Interviewer: This site mixes exposed hydrophobic side chains with charges of both signs, so a binder must cover greasy surface without stranding a charge. The target is the S1 motif domain of Bdellovibrio bacteriovorus polyribonucleotide nucleotidyltransferase: GKTYKGRIVKIAEFGAFVEILPNTQGLLHISEISNERVRAVSDVLKEGEIIDVKVLEVDRSGRVKLSRK

The starting antibody Fv is: VH: QVQLQQSGPRLVRPSQTLSLTCAISGDSITSSPSILSWIRQSPSRGLEWLGRTLYDMGPTNDYAVSVKSRITVNPDTSRNQFTLQLNSVTPEDTALYYCARVQFDSKILSKVKGFYWGQGTLVTVSS VL: QSALTQPASVSGSPGQSITISCTGTSSEIVDLNYVNWYQQHPDKAPKVLLYEVSKRPSGVSSRFSGSKSGNTASLTISGLQAEDQADYHCSSATESYERVFGGGTKLTVL

Designer: Nothing here has been made or assayed; structures and outcomes alike are predictions. H: and L: mark the binder's heavy and light chains, unprefixed residues are the target's, and numbering is sequential along each chain. Each trial builds on the reference, the best design so far.

Interviewer: Is L:p.Tyr34Phe with L:p.Glu95Asn better, worse or a tie?

Designer: Better, as predicted, and it becomes the reference. L:Phe34 still lies against Ile11, Ala12 and Glu13 without the hydroxyl. L:Asn95 keeps the Arg39 contact and adds a backbone hydrogen bond to Arg37, which L:Tyr97 now also touches. Either change could be responsible.

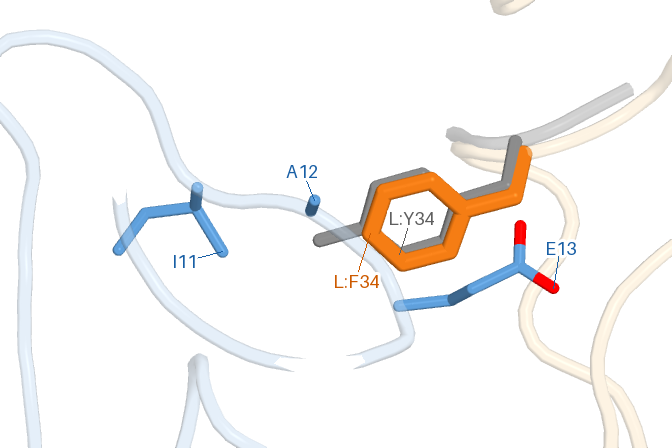
L:p.Tyr34Phe beside Ile11, Ala12 and Glu13, with the old side chain gray, the new orange and target residues blue. Here and below, any dashes link polar atoms that lie close in one sampled model; only those that persist from model to model count as bonds in the text.

Interviewer: Suppose someone swaps in H:p.Leu109Ile and H:p.Ser110Thr. An upgrade?

Designer: No, a predicted downgrade. Both positions still touch Phe17 but lose their hydrogen bonds to Gln25. Branching next to the backbone may hinder this loop's fit against the target strand.

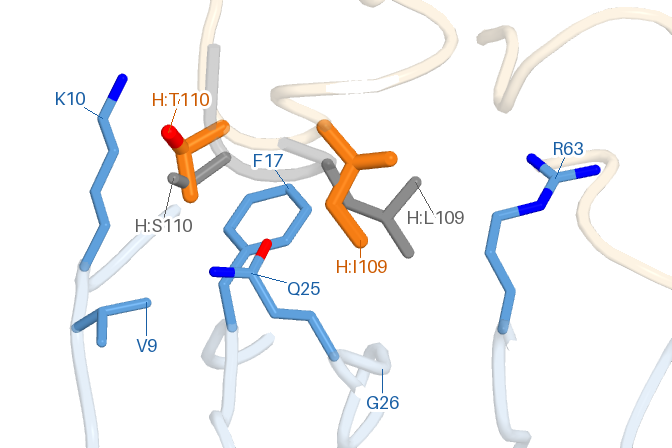
H:p.Leu109Ile and H:p.Ser110Thr near Lys10, Phe17 and Gln25.

Interviewer: True or false: H:p.Phe104Ile with L:p.Lys55Ala outperforms the reference.

Designer: False, it is expected to underperform. L:Ala55 removes a positive charge near Lys10, but H:Ile104 reaches only Phe17, where the ring also meets Phe14. H:Ser110 loses its bonds to Gln25 too.

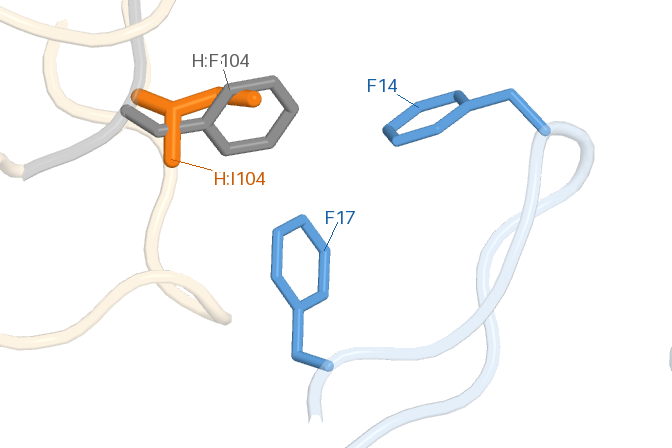
H:p.Phe104Ile beside Phe14 and Phe17.

Interviewer: Should H:p.Arg52Gly, L:p.Glu28Asp, L:p.Glu52Asp and L:p.Arg99Ser together count as a downgrade?

Designer: Yes, a computed downgrade. L:Asp52 preserves the Lys10 salt bridge, and L:Asp28 still grazes Arg39. Both arginine salt bridges to Glu13 disappear, plausibly the main cost.

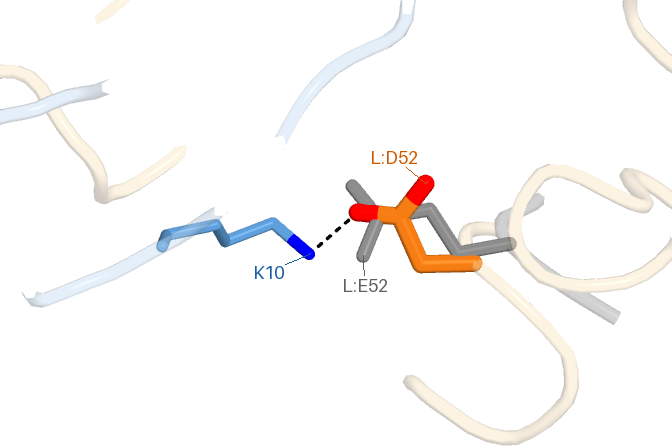
L:p.Glu52Asp beside Lys10.

Interviewer: Which way does binding move with H:p.Arg52Phe and L:p.Lys55Glu?

Designer: Downward, in the prediction. H:Phe52 gives up the Glu13 salt bridge and only brushes Phe14. L:Glu55 removes the like charge near Lys10 but finds no steady partner, apparently too little compensation.

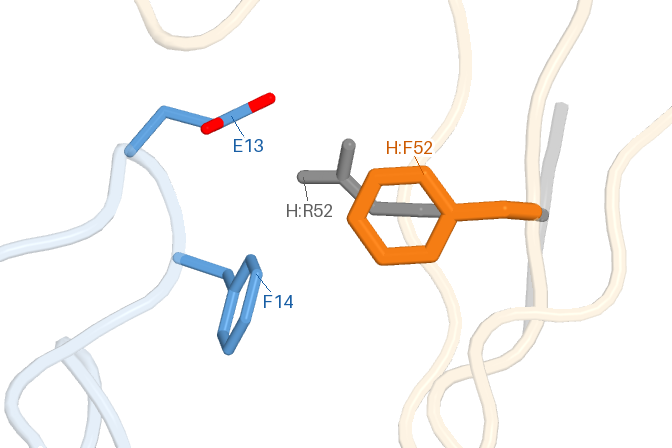
H:p.Arg52Phe near Glu13 and Phe14.

Interviewer: After H:p.Asp56Lys and L:p.Tyr97Trp, is binding more or less avid?

Designer: Less avid, as modelled. L:Trp97 adds contact with Ser31, but H:Lys56 replaces a salt bridge to Arg63 with a likely repulsion. H:Thr30 also loses its backbone bond to that arginine.

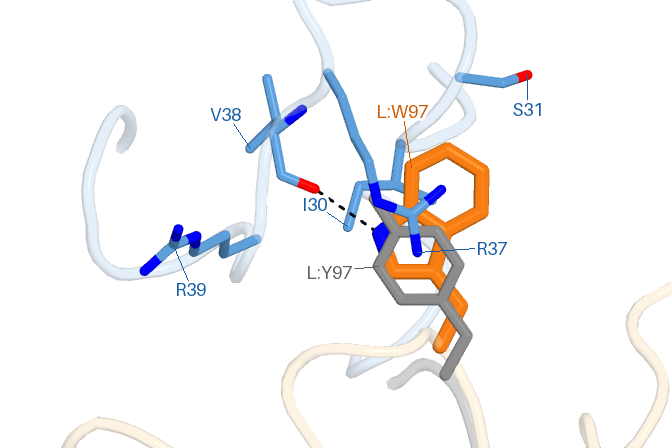
L:p.Tyr97Trp among Ile30, Ser31, Arg37 and Val38.

Interviewer: How would you tag H:p.Ser110Thr with L:p.Ala93Leu: better, worse or tie?

Designer: Far worse, by prediction. In the reference, H:Ser110 bonds to Lys10 and Gln25, and L:Ala93 sits against Glu13. The variant cannot be placed reliably, so contacts offer no explanation.

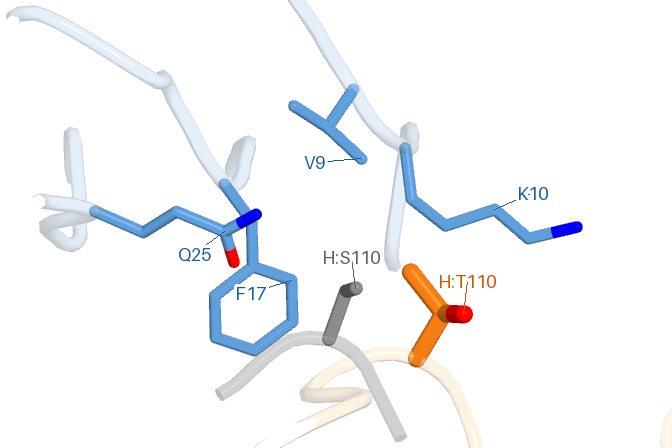
H:p.Ser110Thr with Lys10, Phe17 and Gln25.

Interviewer: Would swapping in H:p.Asp56Phe, H:p.Met57Thr, L:p.Glu28Asp and L:p.Asn33Asp be an upgrade?

Designer: Yes, a predicted upgrade, and all four carry forward. H:Phe56 trades the Arg63 salt bridge for a backbone hydrogen bond and packing across Gly26, Leu27, Arg63 and Val64. Burying that patch may be worth more than an exposed ion pair. H:Thr57 covers less than methionine but hydrogen-bonds to Glu57. The two light-chain positions make little or no contact, though no change is isolated.

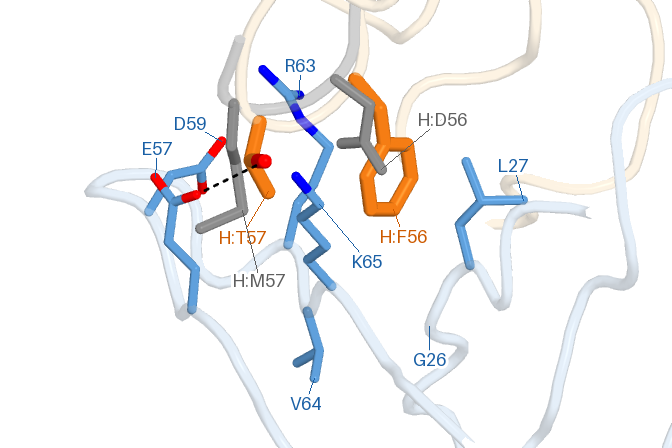
H:p.Asp56Phe and H:p.Met57Thr near Leu27, Glu57, Arg63 and Val64.

Interviewer: True or false: H:p.Ser32Asp with H:p.Phe56Trp beats this new reference.

Designer: False, it is predicted to fall short. H:Asp32, like serine, hardly meets Arg63. H:Trp56 extends to Phe17 and Gln25, while H:Leu109 and H:Ser110 lose backbone bonds to Gln25. The larger ring may crowd their loop.

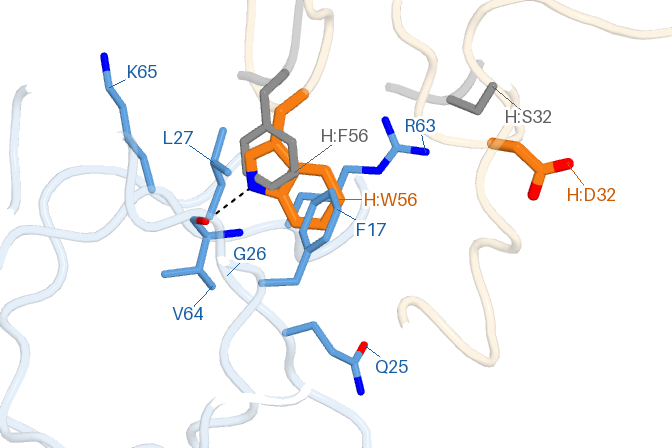
H:p.Ser32Asp and H:p.Phe56Trp near Phe17, Gln25 and Arg63.

Interviewer: Is combining H:p.Leu54Ile, H:p.Phe56Glu, H:p.Thr57Tyr and H:p.Leu109Val a downgrade?

Designer: Yes, as computed. H:Ile54 retains Phe14, but H:Glu56 abandons the ring's packing, H:Tyr57 loses the Glu57 hydrogen bond, and H:Val109 loses the backbone bond to Gln25. The cost may be shared.

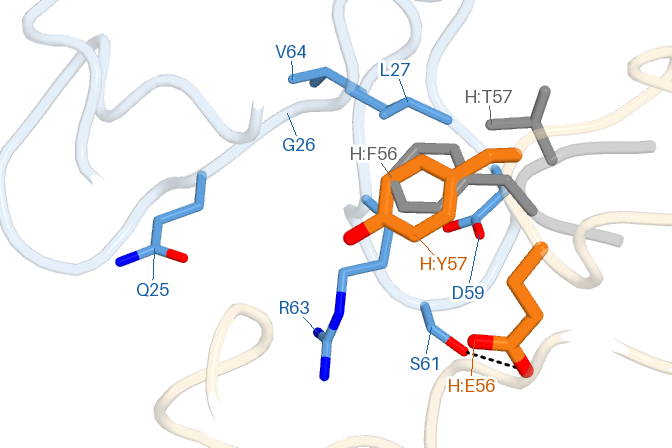
H:p.Phe56Glu and H:p.Thr57Tyr near Leu27, Asp59, Arg63 and Val64.

Interviewer: Where does binding go with H:p.Thr30Gln and H:p.Phe56Glu?

Designer: Sharply downward, in the prediction. H:Gln30 and H:Glu56 each lose a backbone bond to Arg63, and the glutamate merely skims Asp59. An acid seems a poor substitute for the ring, even near an arginine.

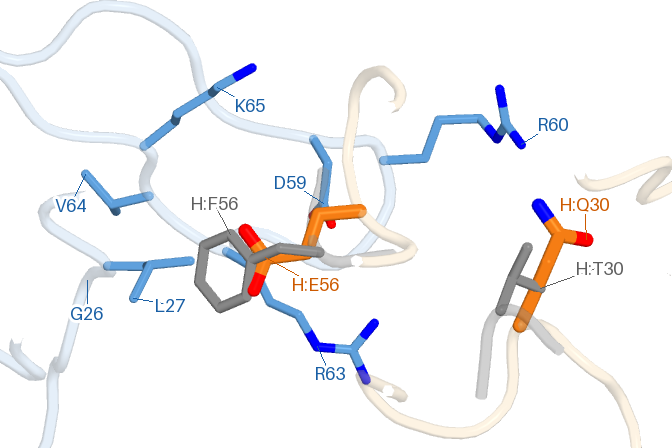
H:p.Thr30Gln and H:p.Phe56Glu near Leu27, Asp59, Arg60 and Arg63.

Interviewer: After H:p.Pro33Trp and H:p.Leu54Ile, does it bind more or less avidly?

Designer: Apparently neither; predicted binding is about level, so the reference stays. H:Ile54 keeps Phe14, and H:Trp33 adds Phe14 and Phe17 to proline's Arg63 contact. However, H:Phe104 loses Phe14 and H:Thr30 its Arg63 bond, perhaps cancelling the gain.

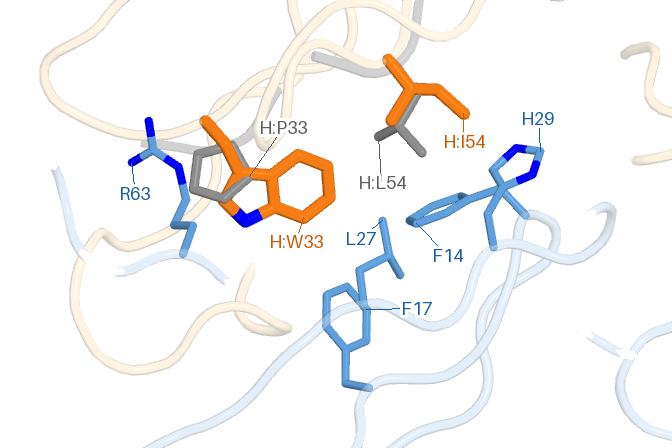
H:p.Pro33Trp and H:p.Leu54Ile near Phe14, Phe17 and Arg63.

Interviewer: Better, worse or tie for H:p.Pro33Leu with L:p.Thr94Leu?

Designer: Better, as modelled, making this the reference. H:Leu33 exchanges Arg63 for Phe14 and Phe17, and H:Phe104 now touches both rings, so leucine may share this surface more easily than tryptophan. L:Leu94 gains a backbone bond to Arg39 where threonine has no stable contact. Either could help, despite backbone bonds lost at Gln25 and Arg37.

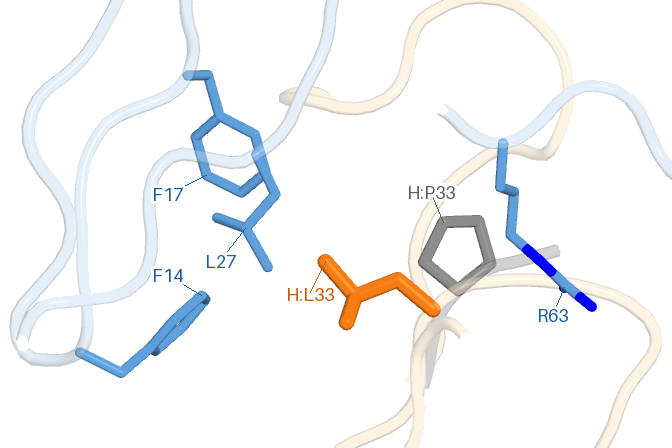
H:p.Pro33Leu near Phe14, Phe17 and Arg63.

Interviewer: Suppose H:p.Ser31Gly and H:p.Phe56Thr go in. Is that an upgrade?

Designer: No, an expected downgrade. H:Gly31 turns a glancing Arg63 contact into a backbone bond, but H:Thr56 seems too small to replace the ring against Leu27, Arg63, Val64 and Lys65.

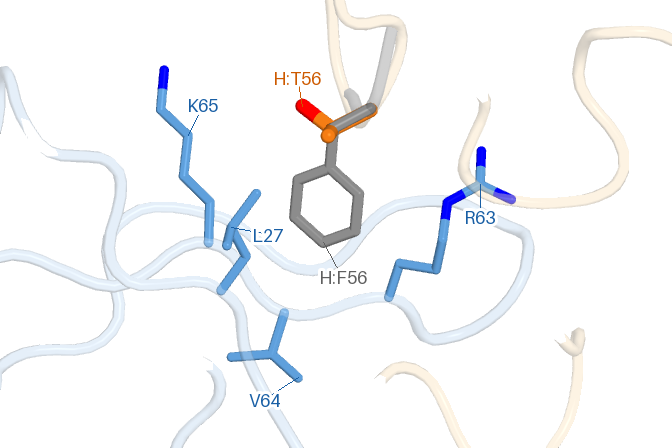
H:p.Phe56Thr near Leu27, Arg63, Val64 and Lys65.

Interviewer: True or false: H:p.Ser32Trp, H:p.Leu54Val, H:p.Thr57Tyr and L:p.Ser96Arg together outperform the reference.

Designer: False, predicted binding is far weaker. H:Trp32 settles against Arg63, H:Val54 keeps Phe14, and H:Tyr57 trades the Glu57 hydrogen bond for bonds to Asp59 and Arg63. But L:Arg96 loses serine's bonds to the Glu13 and Val41 backbones and brings positive charge near Arg37, which may outweigh those additions.

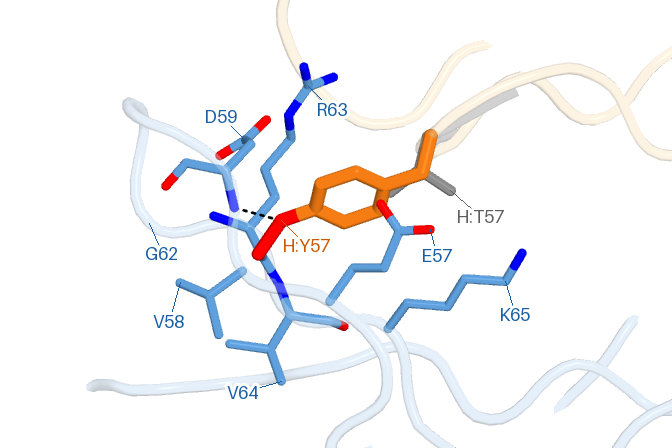
H:p.Thr57Tyr near Glu57, Asp59, Arg63 and Lys65.

Interviewer: Which design comes out best overall?

Designer: The reference completed by H:p.Pro33Leu and L:p.Thr94Leu, which also carries H:p.Asp56Phe, H:p.Met57Thr, L:p.Glu28Asp, L:p.Asn33Asp, L:p.Tyr34Phe and L:p.Glu95Asn. It is predicted to bind far better than the start, with a confidently modelled interface: VH: QVQLQQSGPRLVRPSQTLSLTCAISGDSITSSLSILSWIRQSPSRGLEWLGRTLYFTGPTNDYAVSVKSRITVNPDTSRNQFTLQLNSVTPEDTALYYCARVQFDSKILSKVKGFYWGQGTLVTVSS VL: QSALTQPASVSGSPGQSITISCTGTSSDIVDLDFVNWYQQHPDKAPKVLLYEVSKRPSGVSSRFSGSKSGNTASLTISGLQAEDQADYHCSSALNSYERVFGGGTKLTVL

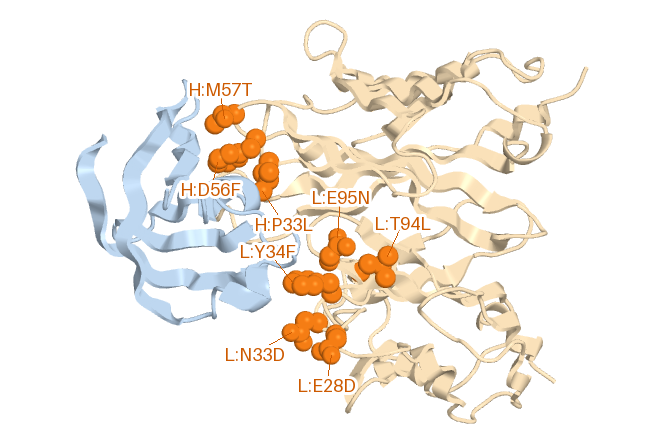
The final complex, with the target pale blue, the binder pale orange and changed side chains as orange spheres.

Interviewer: What does this target want from a binder?

Designer: The predictions favor hydrophobic cover of the right size: H:Leu33 and H:Phe104 over Phe14 and Phe17, and H:Phe56 against Leu27 and the Arg63 to Lys65 stretch. Around that, they favor opposite charges, with H:Arg52 and L:Arg99 at Glu13 and L:Glu52 at Lys10. Small polar residues supply hydrogen bonds: H:Thr30 to Arg63, H:Thr57 to Glu57, H:Ser110 to Gln25 and L:Ser96 to the target backbone.

They disfavor removing those arginines, replacing H:Phe56 with something charged, small or bulkier, putting beta-branched residues at H:109 and H:110, and placing positive charge near Arg37. Because every trial combines changes, each single-position preference remains an inference.